Side-chain substitutions in an antibody Fv against a 2Fe-2S ferredoxin-type protein

The site posed a problem of mixed chemistry: its loops and short stretches of helix and strand placed methionine, proline and tyrosine among charges of both signs. A binder had to cover the nonpolar groups while accommodating their charged neighbours. The target was a 2Fe-2S ferredoxin-type domain-containing protein from Bdellovibrionales, possibly a single domain of it. Nothing was measured; all structures and effects on binding were computed.

Target sequence: MPKIKFSKANREDLEVENGETLMQALTSRGVPVASSCSGKLVCAKCYVQVTDGSYNLSMPDQEERDFMEVKGIDKNCRMACACKVEGDITIDTPYW

Starting Fv: VH: EVQLVESGGGVVQPGGSLRLSCAASGFTLSDYAMSWIRQAPGKGLEWVSGIYSGSGSTYYRDSVKGRFTISRDNSRKTLYLQMNSLRAEDTAVYYCARGLHAKRNHDGLAYWGQGTTVTVSS VL: DIVMTQTPLSLPVTPGEPASISCRSNQDSQDYGTYFWVEWYLQKPGQSPRLLIYKIPKRASGVPDRFSGSGAGTDFTLRISRVEAEDVGVYYCMQVSLDSRTFGQGTKVDIK

Co-folded model of the target and the binder:
């Protein structure tokens, strides 16, 4: 099972299901993810910095990448509502 | 055991058509990304076309778009490459290849057939 | 179009010594418009290609740990920590994006 590690937060590693969106994986396990659009890739609040294992998230599709570029979201981030967890990752946000 | 066996190669004149087949065994064809790769005599590898697991979305190198069509028949466990309007530069050994993991499309081409030879000459 | 350029094109090696092959892209692998991953393949004489490295730095199953891949941005490297006689053949890098794949020209590795 994929593990989500937290680079700066004092949180225990999560074991998650392969193929969950990152937003689903975090919120269903009690880890807050900022959102005002309920994961519809509109509000630009659900971005997450991926500090290790970015290759273990699904390859970003053009909609996600276009959205990030328009909203000025850093290239080392992913939109949690738009990516699926496929292996171990280490992540961070300002809210943790 | 995963096996891929290409067939349908041959000699054809420029402007002609061929259909390549890749017989797949040991896995469910629609669960995996599949590709065609070619290698001209004495040259390097060149990716030709791919088809996504599940959805079956297709994609092609620019030089074959509009001339080649990748498809699959899940009930016959066969991947196809329909090649139309063939040119001398299409002469190559053609390989089919399968992605590494089920239901993933970018995890590397882990299984390859032995290849089938296509010769386009007048 | 993403172009992958390998150096060297020919690499004579001595068994037991390290070897490295470089693959350079004309576009950044993490750009919004050109996001891609890199893979490495070996084609031994008379054989079909074999996957070595995918989603750098992952090794495919059964690939010895003397093979490693590294790199990001425009520069990617395959390293063999100690070359063995069975490692001869032509090595290819390949970019993998959503809707395309592009091989490098190949690097022929032979025993000196």
């Amino acid at each position: 099972m994929p593990k989500i590690k937290f680079s700066k937060a004092n949180r225990e590693d999560l074991e998650v299901e392969n193929g969950e969106t990152l937003m689903q994986a975090l919120t269903s396990r009690g880890v807050p993810v900022a959102s005002s659009c309920s994961g519809k890739l509109v509000c630009a609040k659900c971005y997450v910095q991926v500090t290790d294992g970015s290759y273990n998230l699904s390859m970003p599709d053009q909609e996600e990448r276009d959205f990030m570029e328009v909203k000025g979201i850093d290239k080392n981030c992913r939109m949690a509502c738009a990516c699926k967890v496929e292996g171990d990752i280490t992540i961070d946000t300002p809210y943790w | 055991e995963v096996q891929l066996v290409e067939s349908g190669g041959g000699v054809v004149q420029p402007g002609g058509s061929l259909r390549l087949s890749c017989a797949a065994s040991g896995f469910t064809l629609s669960d995996y990304a599949m590709s065609w790769i070619r290698q001209a005599p004495g040259k390097g590898l060149e990716w030709v076309s791919g088809i996504y697991s599940g959805s079956g979305s297709t994609y092609y190198r620019d030089s074959v778009k509009g001339r080649f069509t990748i498809s699959r028949d899940n009930s016959r466990k066969t991947l196809y490459l329909q090649m139309n309007s063939l040119r001398a530069e299409d002469t190559a050994v053609y390989y089919c290849a399968r992605g590494l993991h089920a239901k993933r499309n970018h995890d590397g081409l882990a299984y390859w057939g032995q290849g089938t030879t296509v010769t386009v000459s007048s | 179009d993403i172009v992958m350029t390998q150096t060297p094109l020919s690499l004579p090696v001595t068994p037991g010594e390290p070897a490295s092959i470089s693959c350079r892209s004309n576009q950044d692998s993490q750009d919004y418009g050109t996001y891609f991953w890199v893979e490495w393949y070996l084609q031994k004489p008379g054989q079909s290609p074999r996957l070595l490295i995918y989603k750098i730095p992952k090794r495919a199953s059964g690939v010895p740990d003397r093979f490693s891949g590294s790199g990001a941005g425009t520069d990617f490297t395959l390293r063999i920590s100690r070359v063995e006689a069975e490692d001869v053949g032509v090595y290819y890098c390949m970019q993998v994006s959503l809707d395309s794949r592009t091989f490098g020209q190949g690097t022929k590795v032979d025993i000196k």

Numbering runs sequentially along each chain. Binder residues are marked VH or VL, and unmarked residues belong to the target. Each step was compared with the parent sequence, the best design up to that point.

Upon VL P57W in step 1, the complex was predicted to form less readily. The CDR-L2 proline had rested against the target's Tyr55, which tryptophan only grazed. VL Ile56 gained contact with Tyr55 while VL Lys58 lost it, suggesting that the bulky indole shifted the loop without fitting it.

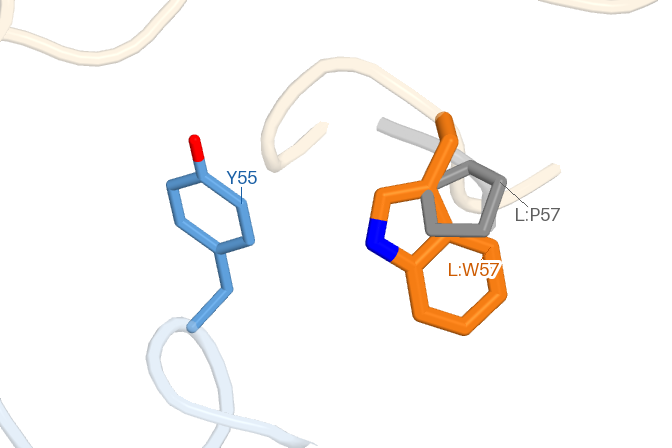
VL P57W beside Tyr55, with the old side chain gray, the new one orange and target residues blue. The close-ups each come from a single predicted structure, whose polar contacts are dashed; the discussion ignores those that don't recur across predictions.

In step 2, VL Y32R/G33D left the modelled hold on the target far looser, and no reliable pose emerged. VL Tyr32, in CDR-L1, had lain against Met68, Glu69 and Lys75 and hydrogen-bonded to Arg65 and the Ile73 backbone; VL Gly33 had only brushed Arg65. Losing the ring was a plausible cause, but the aspartate could also have contributed.

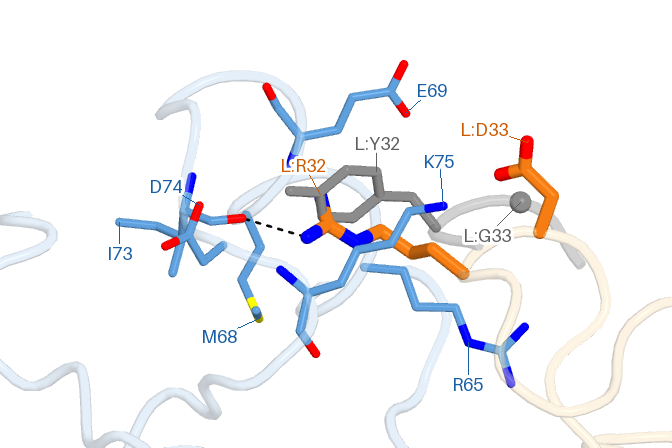
VL Y32R/G33D with Arg65, Met68, Glu69, Ile73 and Lys75.

Introducing VL Y35M/K55N in step 3 greatly decreased predicted affinity, again leaving the binding geometry uncertain. VL Tyr35 in CDR-L1 had covered Met59, Pro60 and Arg65, and VL Lys55 in CDR-L2 had formed a salt bridge with Glu86. A flat ring and a charge pair were removed together, so their effects could not be separated.

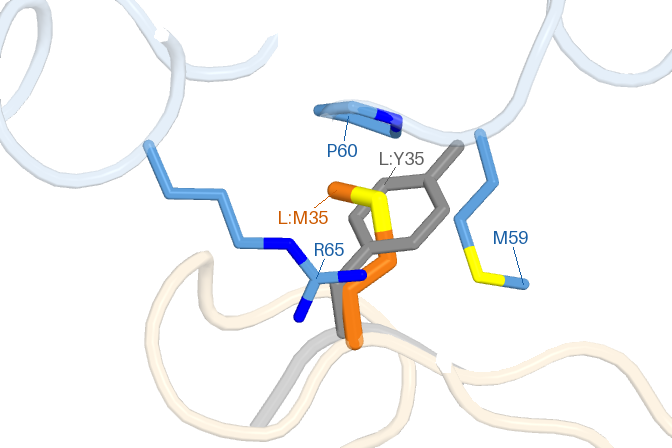
VL Y35M with Met59, Pro60 and Arg65.

Carrying VH H101N/K103G in step 4, the Fv was predicted to be a weaker binder than the parent sequence. Neither CDR-H3 position touched the target consistently before or after, so contacts did not explain the result.

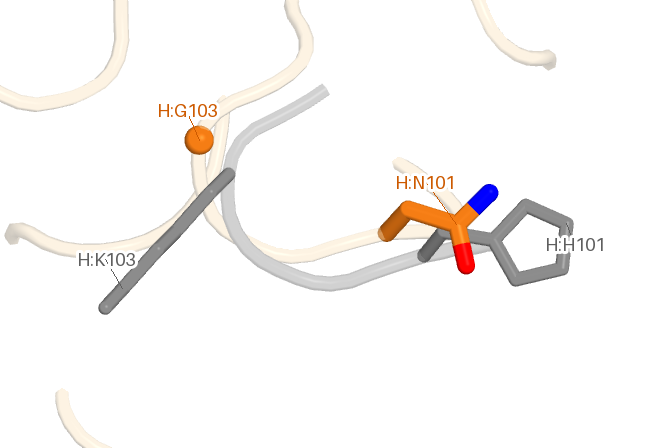
VH H101N/K103G, with no target residue close enough to be drawn.

Step 5 introduced VL L98Y, and the result was a computed improvement in binding. The CDR-L3 leucine had met Met59 and Asp61; tyrosine kept both and reached Pro60, probably because its broader face covered more of this loop. In CDR-L1, a backbone hydrogen bond with Arg65 passed from VL Tyr32 to VL Gln30, and VL Tyr32 formed one with Gln62. This variant became the parent sequence.

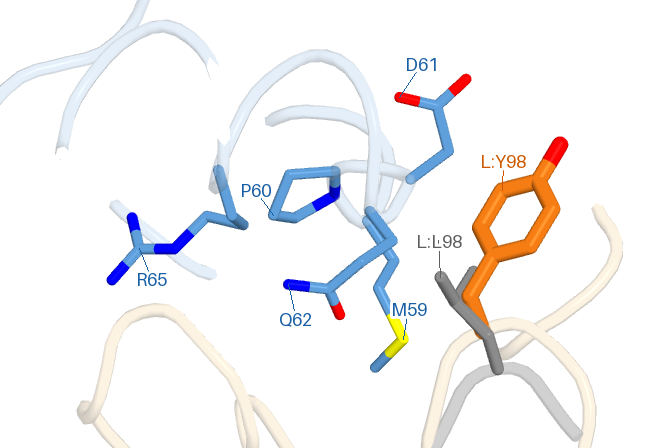
VL L98Y with Met59, Pro60 and Asp61.

After VL Y35R in step 6, the binder showed a large loss in predicted affinity. Arginine retained Pro60 but gave up Met59 and Arg65, and it brought a positive charge close to Arg78. The CDR-L1 backbone bonds gained in step 5 also disappeared. Poorer nonpolar coverage, compounded by repulsion, was the likely reason.

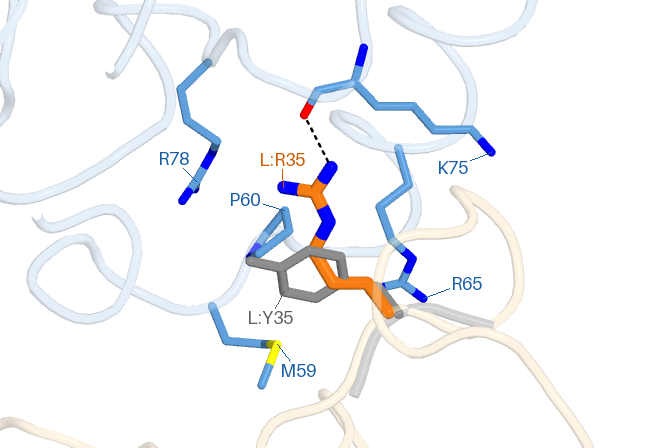
VL Y35R with Met59, Pro60, Arg65 and Arg78.

Upon VL V96M in step 7, the modelled complex formed about as readily as before. Both side chains at this CDR-L3 position merely skimmed Met59. VH Asp107 no longer sat near the like-charged Glu86, but VL Lys55 lost a hydrogen bond to the Tyr55 backbone, and these changes may have cancelled. The substitution was not kept.

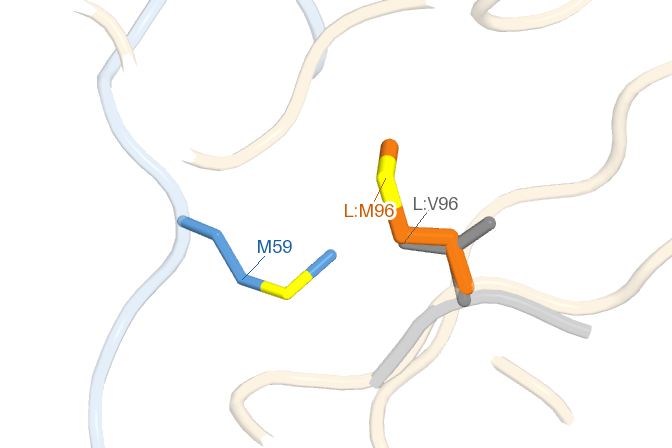
VL V96M beside Met59.

In step 8, VH H101L/H106N left the predicted hold on the target looser. VH residue 101 still made no lasting contact. Asparagine at VH 106 touched Met59, as histidine had, but VL Tyr98 lost Pro60. The smaller amide may have supported the packing around Met59 less well, although the leucine could not be ruled out.

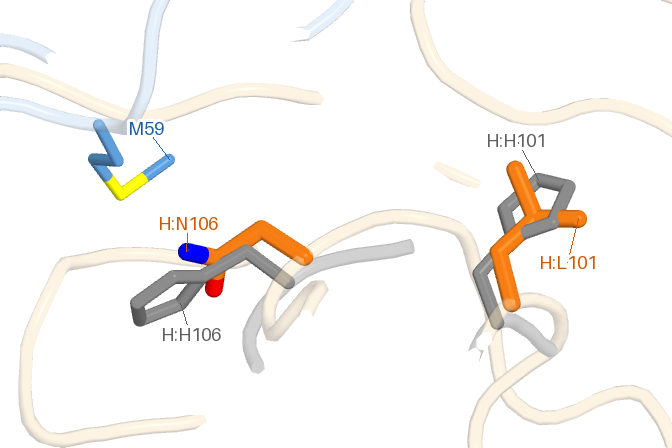
VH H101L/H106N with Met59.

Introducing VL G33K/Y35F in step 9 left predicted affinity essentially unchanged. Phenylalanine preserved the contacts with Met59, Pro60 and Arg65, suggesting that the ring mattered more than the hydroxyl. Where glycine had brushed Gln62, lysine formed salt bridges with Asp66 and Glu69. Exposed ion pairs often yield little because water competes for them, though opposing effects of the two substitutions were also possible. Neither was kept.

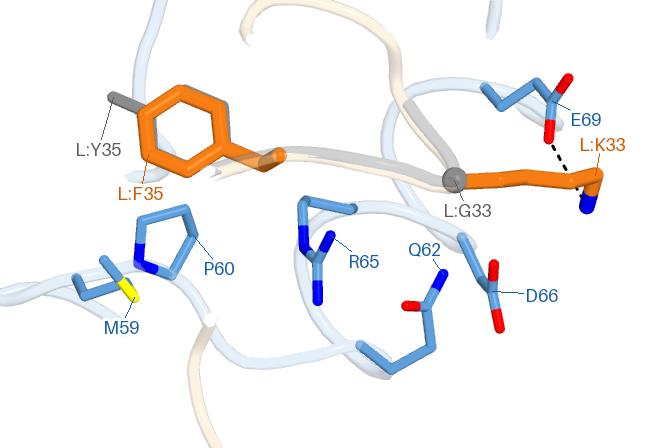
VL G33K/Y35F with Met59, Pro60, Arg65, Asp66 and Glu69.

Carrying VL Y35I in step 10, the Fv was expected to bind far more weakly than the parent sequence. Isoleucine met Pro60 and Arg65 but not Met59. VL Tyr32 gained hydrogen bonds with Arg65 and the Lys75 backbone, while the backbone bonds from step 5 were lost. Hydrophobicity alone seemed insufficient: every nonaromatic replacement of VL Tyr35 had appeared in a much poorer design.

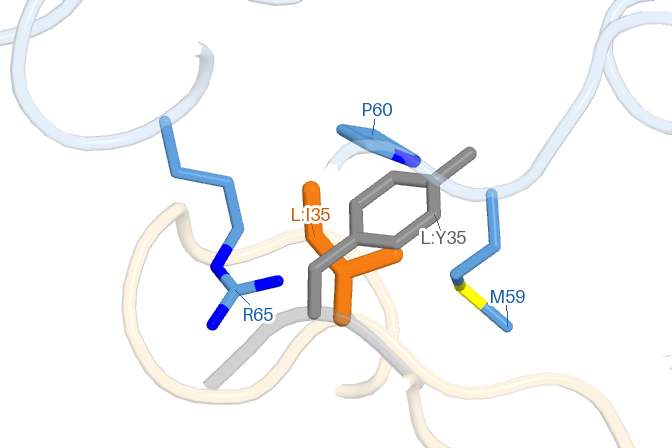
VL Y35I with Met59, Pro60 and Arg65.

Step 11 introduced VL Y32F, which brought a computed decline in binding. The ring still lay against Met68, Glu69 and Lys75, added Arg65, and switched its backbone bond from Gln62 to Arg65. The hydrogen bond to the Ile73 backbone vanished, however, implying that the hydroxyl helped anchor this tyrosine.

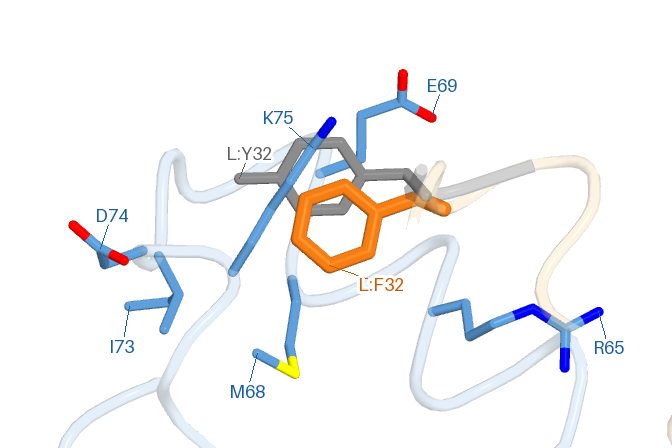
VL Y32F with Arg65, Met68, Glu69, Ile73 and Lys75.

After VL W37R/P57L in step 12, the binder showed a predicted gain in affinity. Arginine kept the CDR-L1 tryptophan's contacts with Tyr55 and Met59 and added a hydrogen bond to the backbone of the target's Leu57, despite approaching Arg78. Its long stem could plausibly pack while its tip bonded. VL Leu57 made no persistent contact where proline had grazed Tyr55. Neither substitution was tested alone, and both entered the parent sequence.

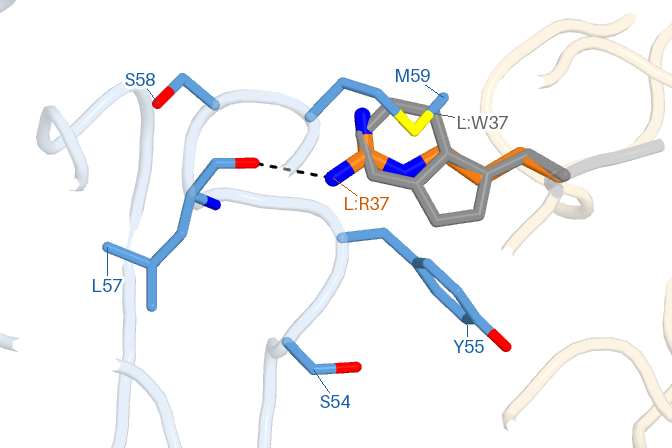
VL W37R with the target's Tyr55, Leu57 and Met59.

Upon combining VH H106N with VL Y32F in step 13, the complex was predicted to form far less readily, and no dependable pose was found. The histidine had contacted Met59, and the tyrosine had bonded to the Ile73 backbone. Each substitution had already appeared in a poorer design, and weakening both patches at once may have left too little to orient the Fv.

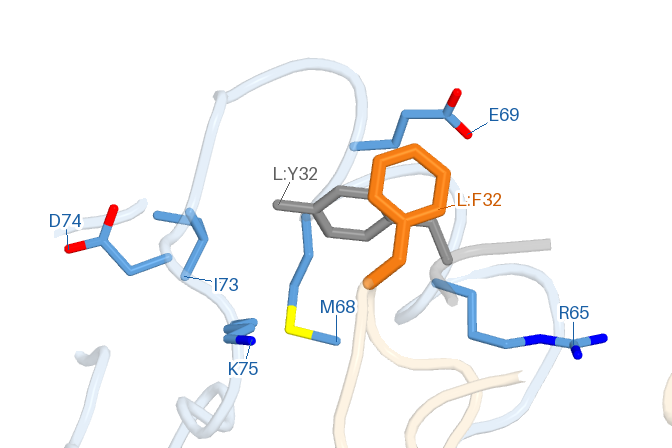
VL Y32F with Arg65, Met68, Glu69, Ile73 and Lys75.

In step 14, VH R104G left the modelled hold far looser, with no well-defined placement on the target. This CDR-H3 arginine had hydrogen-bonded to Asn18 and lain against Glu86. Glycine could do neither and may also have made the loop more flexible.

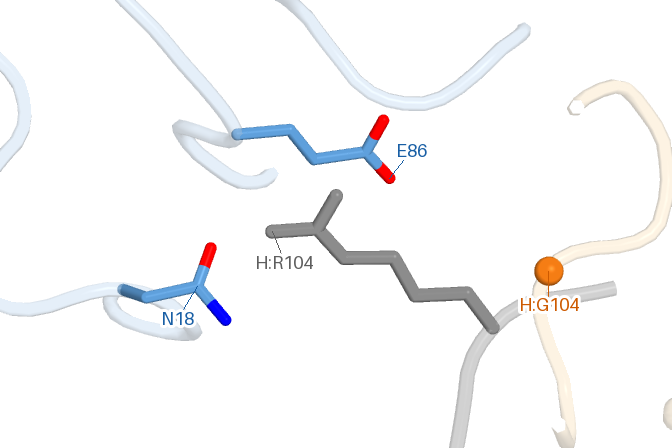
VH R104G with Asn18 and Glu86.

Introducing VL G33R in step 15 increased predicted affinity, and the substitution was kept. Glycine had brushed Gln62, whereas arginine lightly touched Arg65, Glu69 and Lys75. The salt bridge with Lys75 passed from VL Asp31, which stayed in contact, to VL Asp28. VL Tyr32 gained contact with Arg65 and lost its Gln62 bond, and VL Tyr35 left Arg65. The benefit probably came from this resettling of CDR-L1, since the arginine's own contacts were slight.

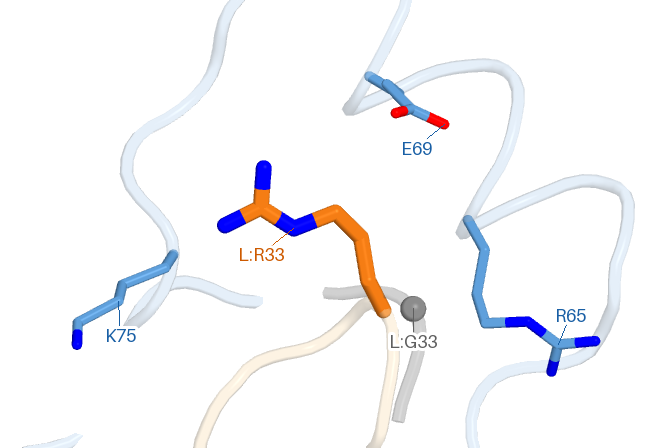
VL G33R with Arg65, Glu69 and Lys75, the old binder laid onto the new pose.

The best design overall carried VL G33R/W37R/P57L/L98Y. It was predicted to bind far better than the starting Fv, through a confidently modelled interface.

Final Fv: VH: EVQLVESGGGVVQPGGSLRLSCAASGFTLSDYAMSWIRQAPGKGLEWVSGIYSGSGSTYYRDSVKGRFTISRDNSRKTLYLQMNSLRAEDTAVYYCARGLHAKRNHDGLAYWGQGTTVTVSS VL: DIVMTQTPLSLPVTPGEPASISCRSNQDSQDYRTYFRVEWYLQKPGQSPRLLIYKILKRASGVPDRFSGSGAGTDFTLRISRVEAEDVGVYYCMQVSYDSRTFGQGTKVDIK

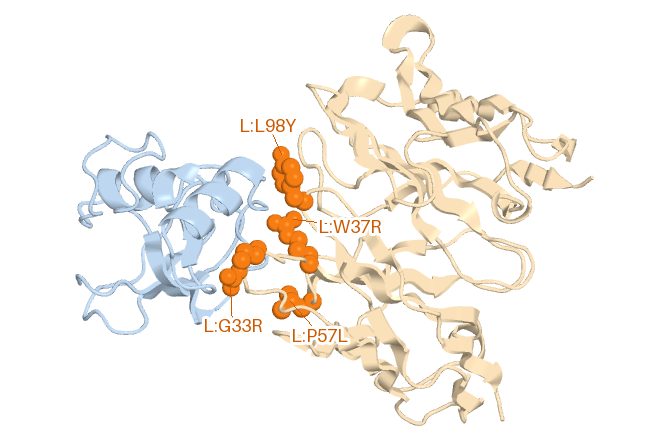
The whole final complex, with the target pale blue, the binder pale orange and side chains that differ from the start as orange spheres.

For this target, the predictions favored aromatic coverage of two patches. Around Met59 and Pro60, that meant a ring at VL 35 and tyrosine at VL 98, with histidine retained at VH 106. Against Met68, Glu69 and Lys75, it meant tyrosine at VL 32, with its hydroxyl available to the target backbone. They also favored positive side chains around Glu86, which in the final model formed salt bridges with VH Arg104, VL Lys55 and VL Arg37; VH Arg104 had the clearest individual support. Arginine was favored at VL 33, and at VL 37 in company with VL Leu57, which finally rested against Tyr55.

The predictions argued against nonaromatic residues at VL 35, removing the VL Tyr32 hydroxyl, truncating VH Arg104 and placing tryptophan at VL 57. The paired CDR-H3 substitutions were also disfavored, even where the residues did not touch the target, and added salt bridges alone did not guarantee a predicted gain.